# Tuning a minibinder against protein-L-isoaspartate O-methyltransferase

The target was a bacterial protein-L-isoaspartate O-methyltransferase.

Target sequence: MIQYHLKARGIKNPHVLDAMRKVDRHLFVPPEYQKEAYYDGPIPIGFGQTISQPYIVAYMTEMLNPQPEDKVLEIGCGSGYQAAVFAEIVKEVYTIEIIKPLYERAQKTLQKLGYKNIYCKLGDGYEGWPEKAPFDIILFAAAPKERIPEPVISQLAKGGRLIAPVGEIYQQLVLITKDKTGSLHTKPLIPVRFVPLTGKGG

Starting binder sequence: MPKLSREDRRLLEEFAEDTALIYLAEELGEDPDDPGLRRRIRRRARRVIRRMSDEELFELFRRAGGPNPEDKEFRREVAEMLAR

Computed backbone of the complex, before any changes:
């Protein structure tokens, strides 16, 4: 069902579509929102945070062109849903959450579902995860203030892809690619509305 | 659909206010970061949004973050809501 809506909206990557089919989104939403889990919209998950709408999750994943050998960093674990979608496609997922009760809830959910390639850290997303860098893919699940943090950009591997919502009121997804020489190329994508990324830089 | 907690209601209201600002600024050809426009639209939007039921607000939230961020019909609905 959700796959059909994603295809109709232009999601074409068969691995992304398959991952979206396999990951049971209703297991990542609070009990009071279970009936709304498969609406194509965001849902509150507590603490001022949301689980992103299915289309946005699929779109961001597809734009990053995930490969089976990729190592992913997610900034803003939230519910754990986006991390689970990546875990169906890539080698390893490293995800950071600054809000302790969300970190604990997401970790429990992901462990219960049997994901052995997702690593959760309670920490400040503006710092990235330098001990595990570099990453082939970096995804921001919250909007950093004004610009993407330089420490996180420095953790992007050559050939890597980074997607982030950037802006305050008006937010736009940007795709950054790092070529083989280490040069960065930025491509603006669609307008979006994410919660702000909190931490020392924001 | 569930009754919104105070925290969730506030989150959705803020989201709706920002969405209204973006859409009206686009309709007017103005900068959504202009402080005067922000203040004026937010005050007006807040007045309308605070009167919404939890169900109405959740539907607005779903559509604003939902499948077509460039939904022209939804933009028109937001503009009409704030013109009242």

All structures and binding effects described here are model predictions, and experiments might tell a different story.

## 1. Lys72 to Pro

Changing Lys72 to Pro, in the binder's fourth helix, was expected to make little difference. Neither residue made steady contact with the target. Proline often disrupts helices, but any such cost did not show here, and the starting sequence remained the working design.

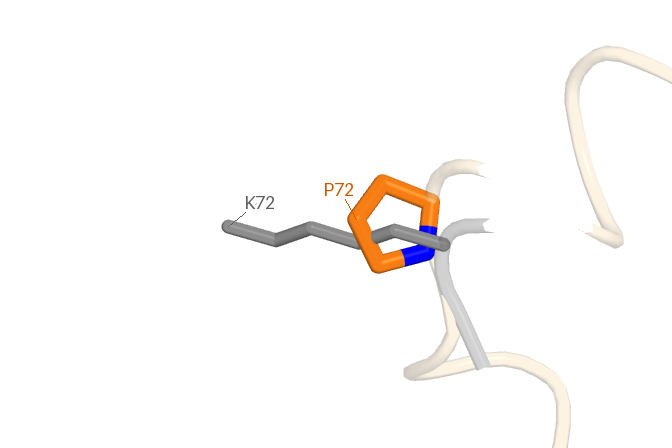
Lys72 to Pro, with the old side chain in gray and the new in orange; target residues, blue elsewhere, are too distant to be drawn. In every panel, a dashed line is a polar contact in that particular model; the text counts only contacts that most of the models share.

## 2. Met1 to Ser, Leu4 to Phe and Ile22 to His

This variant combined Met1 to Ser and Leu4 to Phe in the opening loop with Ile22 to His in the first helix, and was expected to hurt badly. Met1 had only grazed the target's Glu36, while Leu4 had rested on its Tyr33, and Ile22 on its Ile169 and Tyr170. The altered binder could not be placed reliably. A polar histidine may have suited that hydrophobic pair poorly, but no change was tested alone.

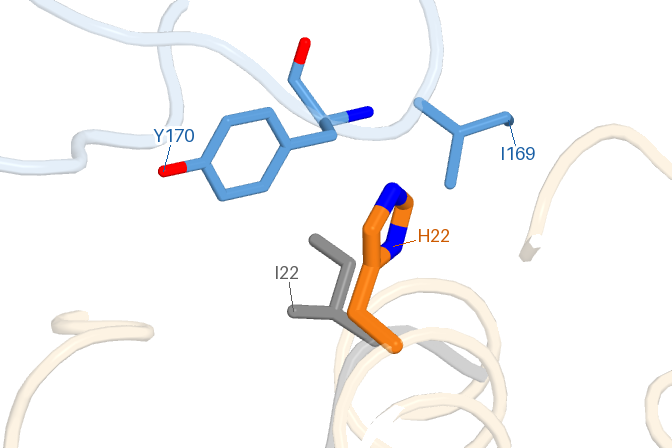
Ile22 to His near target Ile169 and Tyr170, with the variant laid onto the earlier pose.

## 3. Phe15 to Glu

In the first helix, Phe15 to Glu was expected to hurt a great deal. The phenyl ring had lain against the target's Arg193, and without it no dependable binding arrangement emerged. Glutamate can pair with arginine, but this position seemed to need a broad nonpolar surface more than an opposite charge.

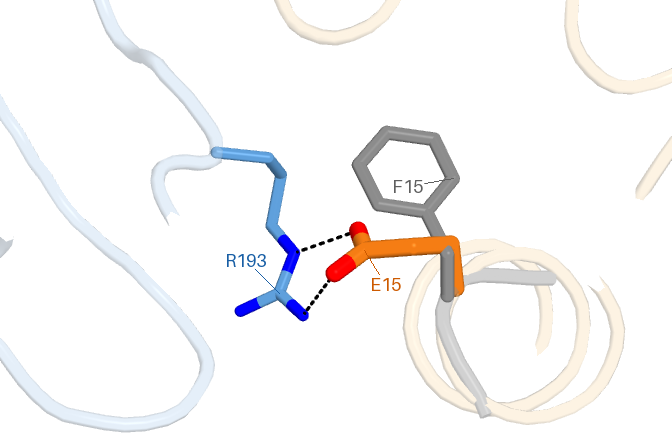
Phe15 to Glu beside target Arg193.

## 4. Arg62 to Leu

Arg62 to Leu, in the third helix, was expected to hurt severely. Arginine had leaned on the target's Tyr39, whereas leucine left the binder's position uncertain. The nearby target surface includes the acidic Glu36 and Asp40, so a shorter, uncharged side chain probably gave up both reach and electrostatic attraction.

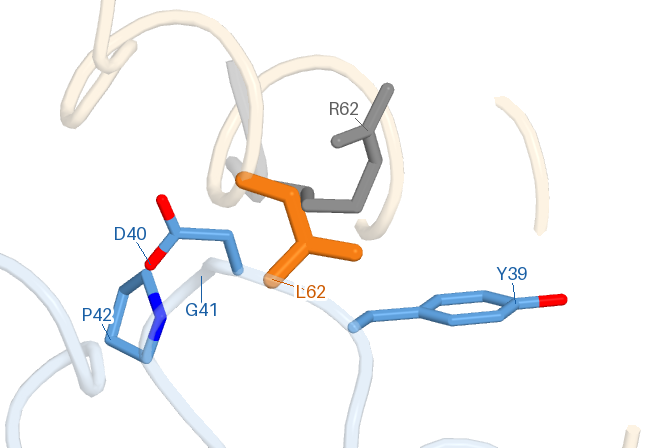
Arg62 to Leu near target Tyr39, Asp40, Gly41 and Pro42, with the variant laid onto the earlier pose.

## 5. Phe15 to Trp, Phe61 to Lys and Arg62 to Lys

Together, Phe15 to Trp, Phe61 to Lys and Arg62 to Lys were expected to hurt greatly. Phe15 had met the target's Arg193, while in the third helix Phe61 had covered its Pro42 and Pro44, and Arg62 its Tyr39. No convincing complex was predicted afterward. Putting a charge against nonpolar proline rings was a plausible cause, though the three effects could not be separated.

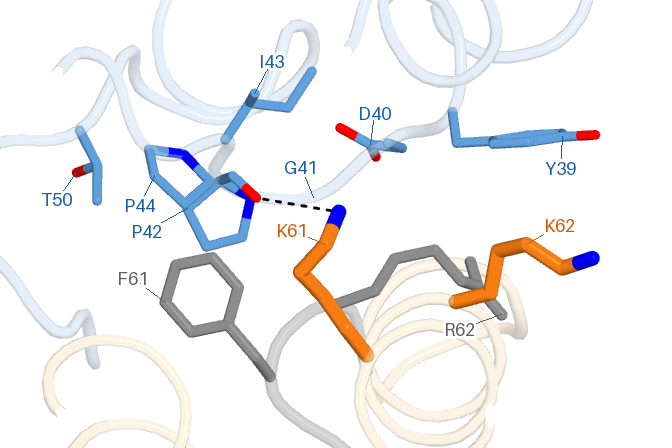
Phe61 to Lys and Arg62 to Lys, with target Tyr39 through Pro44 and Thr50.

## 6. Glu7 to Tyr, Phe15 to Glu and Arg42 to Met

Glu7 to Tyr and Phe15 to Glu in the first helix, joined by Arg42 to Met in the second, were expected to hurt badly. Glu7 had touched the target's Phe47 and hydrogen-bonded to the backbone there and at Gly48, while the binder's Arg42 had merely brushed target Ile169. The variant's placement was unreliable. Phe15 to Glu, which removed the ring from target Arg193, had been very damaging alone, so this said little about the other changes.

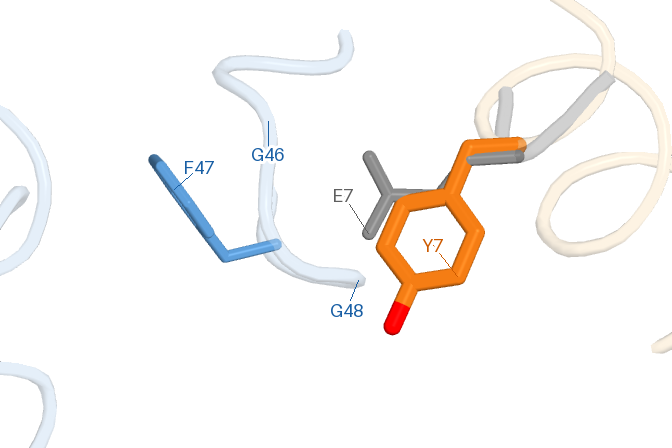
Glu7 to Tyr near target Gly46, Phe47 and Gly48, with the variant laid onto the earlier pose.

## 7. Phe61 to Val

Changing Phe61 to Val was expected to hurt. Valine still reached the target's Pro42 but no longer its Pro44. The binder's Leu11, Leu12 and Phe15 picked up contacts with target Thr50, Pro44 and Pro42, respectively, yet these apparently could not make up for the larger aromatic side chain.

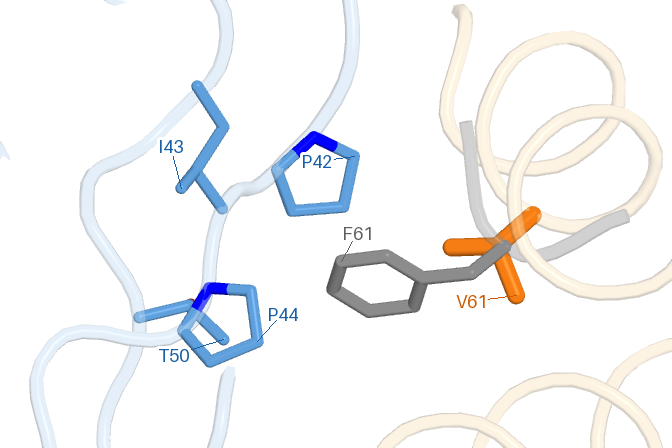
Phe61 to Val, with target Pro42, Ile43, Pro44 and Thr50.

## 8. Glu14 to Arg

A charge reversal in the first helix, Glu14 to Arg, was expected to help, and this variant became the working design. Neither side chain touched the target steadily, although the neighboring Phe15 gained a backbone hydrogen bond to target Arg193. Direct contacts at position 14 therefore did not explain the gain. A more positive binder may have suited the site's acidic residues, or the helix may have settled differently.

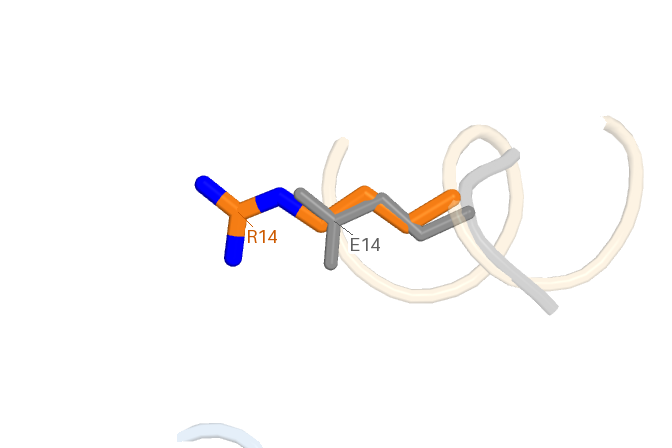
Glu14 to Arg, with no target residue close enough to be drawn.

## 9. Thr19 to Asn

Further along that helix, Thr19 to Asn was expected to hurt. Threonine had hydrogen-bonded to the target's Arg193, which asparagine scarcely reached, and the backbone bond from the binder's Phe15 disappeared too. Binder Asp18 gained a salt bridge to the same arginine, and Gly66 a backbone bond to target Gln53, without offsetting the loss. The placement of threonine's hydroxyl seemed to matter more than polarity alone.

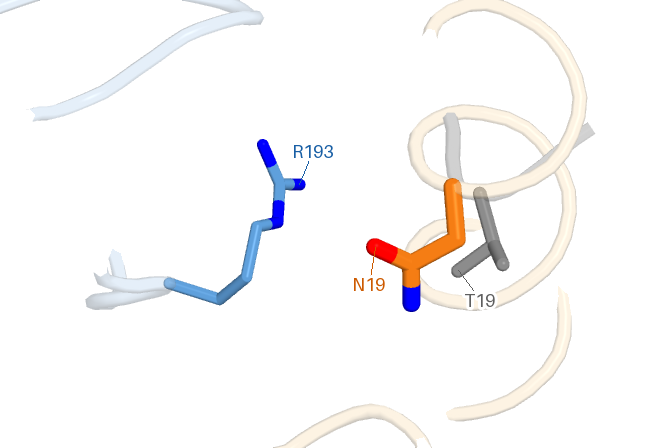
Thr19 to Asn beside target Arg193.

## 10. Pro67 to Asp

Pro67 to Asp, in the loop after the third helix, was expected to be roughly neutral and was not kept. Proline had made a backbone hydrogen bond to the target's Arg9 and nestled against its Tyr55, Ile56 and Ile190. Aspartate held no lasting contact, which suggested that those interactions contributed little overall.

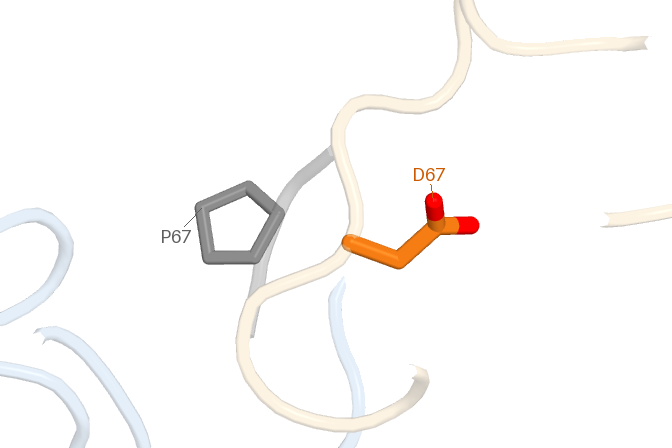
Pro67 to Asp, with the old binder laid onto the new pose and no target residue near enough to be drawn.

## 11. Gly66 to Ser

In the same loop, Gly66 to Ser was expected neither to help nor to hurt. Glycine had skimmed the target's Gln53, while serine hydrogen-bonded to the backbone of its Asp40. The binder's Pro67 meanwhile lost touch with target Ile56. It looked like an even trade, and glycine stayed.

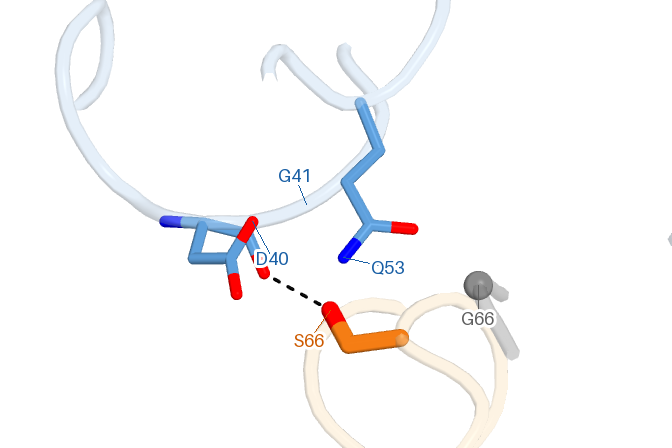
Gly66 to Ser, with target Asp40, Gly41 and Gln53.

## 12. Phe15 to Trp, Phe61 to Val and Gly65 to Trp

The combination of Phe15 to Trp, Phe61 to Val and Gly65 to Trp was expected to hurt. Trp15 spread across the target's Pro42, Thr50 and Arg193 but lost the backbone bond to that arginine. Trp65, at the end of the third helix, reached target Val192 and Arg193 and made a backbone bond to Gln53. Val61 hardly touched target Pro42.

Elsewhere, the binder's Asp18 gained a salt bridge to target Arg193 as Thr19 lost its bond there, and binder Phe58 left target Tyr33. Since valine had been harmful alone, the tryptophans could not be blamed, but their extra contacts did not rescue the variant.

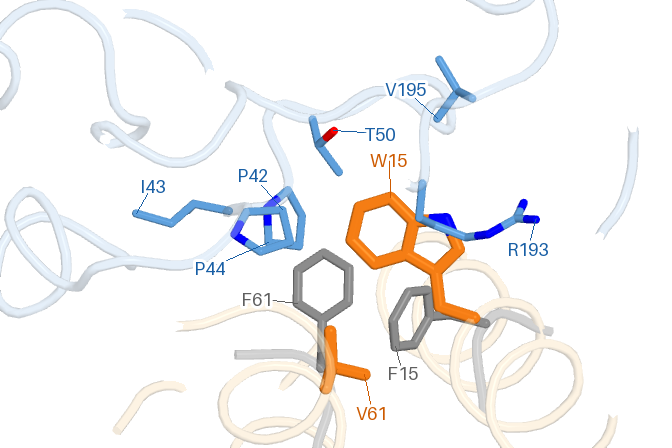
Phe15 to Trp and Phe61 to Val, with target Pro42, Ile43, Pro44, Thr50, Arg193 and Val195.

## 13. Asp8 to Tyr

Asp8 to Tyr, early in the first helix, was expected to hurt severely. Despite lying near the like-charged Glu32 of the target, aspartate had hydrogen-bonded to its Tyr33 and fitted against its Pro44. With tyrosine, the binder found no well-defined position. The bulky ring may have crowded a spot suited to a small hydrogen-bond acceptor.

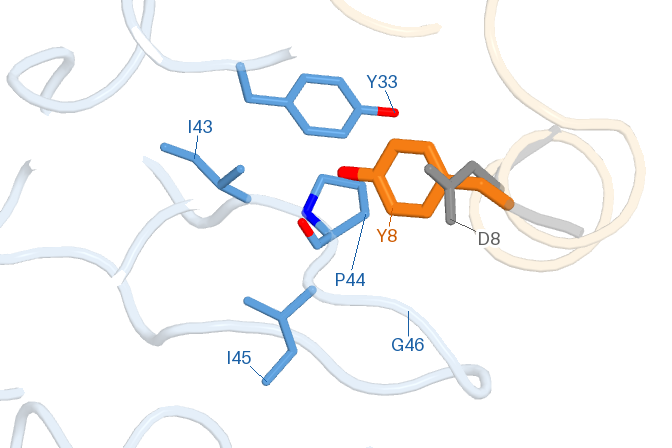
Asp8 to Tyr near target Tyr33 and Ile43 through Gly46, with the variant laid onto the earlier pose.

## 14. Gly65 to Asn

Changing Gly65 to Asn was expected to help, and it joined Arg14 in the working design. Glycine had made only glancing contact with the target's Pro42 and Arg193, whereas asparagine settled against that proline.

The binder's Arg62 gained a salt bridge to target Glu36 and a backbone hydrogen bond to Tyr39, and its Asp8 now pressed against target Tyr33. In exchange, binder Phe61 and Pro67 lost contact with target Pro44 and Ile56, respectively. A modest side chain may have filled a gap and seated the third helix better.

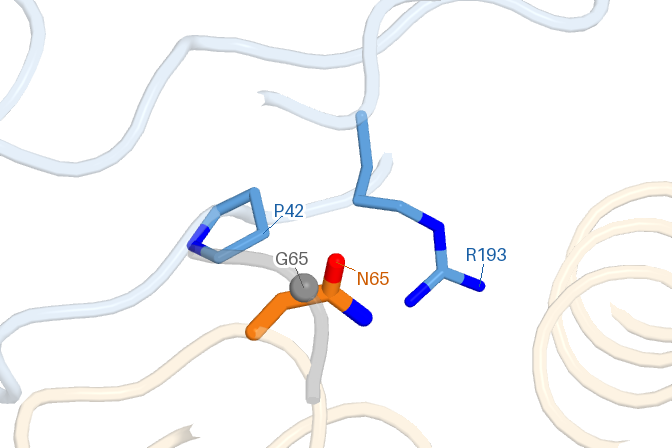
Gly65 to Asn, with target Pro42 and Arg193.

## 15. Arg62 to His

Arg62 to His was expected to hurt. Histidine touched the target's Glu36 and Tyr39 and hydrogen-bonded to its Pro42 backbone, but lacked arginine's salt bridge and backbone bond to Tyr39. The binder's Asp8, Arg38 and Gly66 also lost interactions with target Tyr33, Ile169 and Gln53, respectively. As with leucine, the result pointed to a need for length and positive charge.

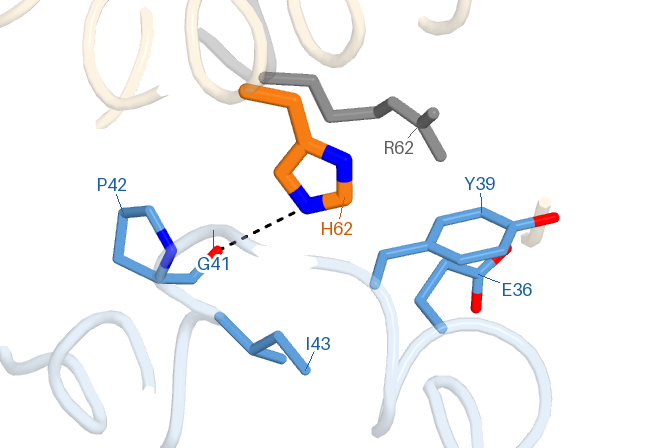
Arg62 to His, with target Glu36, Tyr39, Gly41, Pro42 and Ile43.

## 16. Leu21 to Ile, Phe74 to Leu and Arg75 to Lys

Leu21 to Ile in the first helix, with Phe74 to Leu and Arg75 to Lys in the fourth, was expected to help, and all three were kept. Isoleucine lay against target Ile169 as leucine had, and positions 74 and 75 had no steady target contact before or after. The binder's Phe15 gained contact with target Thr50. The contacts offered no clear explanation, and no single change could take the credit.

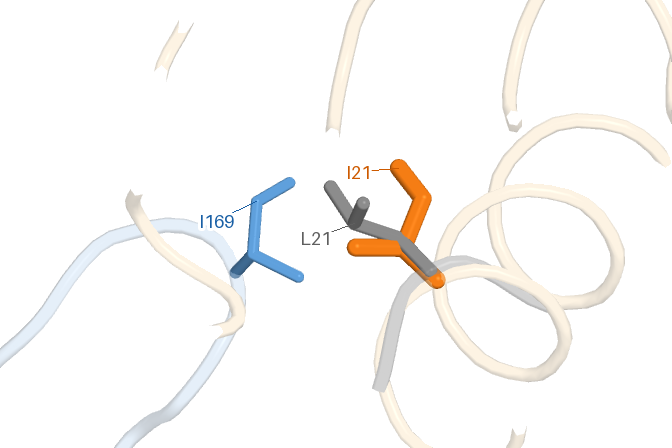
Leu21 to Ile beside target Ile169.

## The final design and what the target wants

Variant 16 was the best overall, carrying Glu14 to Arg, Leu21 to Ile, Gly65 to Asn, Phe74 to Leu and Arg75 to Lys. Together these were expected to help greatly relative to the start, and the interface was predicted with confidence.

Final binder sequence: MPKLSREDRRLLERFAEDTAIIYLAEELGEDPDDPGLRRRIRRRARRVIRRMSDEELFELFRRANGPNPEDKELKREVAEMLAR

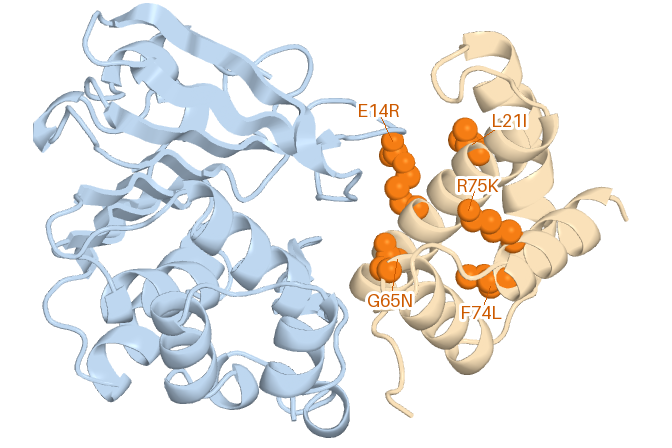
The final complex, with the target in pale blue, the binder in pale orange and side chains that differ from the start as orange spheres.

The predictions favored an interface carried by the binder's first and third helices. In the first, they preferred a small acceptor, Asp8, at target Tyr33, with the aromatic Phe15 and the hydroxyl of Thr19 at target Arg193. Hydrophobic residues at binder positions 21 and 22 covered target Ile169, though neither was tested alone. Arginine was favored over glutamate at position 14, even without steady contact.

In the third helix, they favored a large ring at position 61 and a modest asparagine at 65, both against target Pro42, plus a long, positive Arg62 reaching target Glu36 and Tyr39. The following loop tolerated both changes tried there. The predictions argued against bulk at binder position 8, an acid at 15, an amide at 19, a small side chain at 61, and a shorter, neutral residue at 62.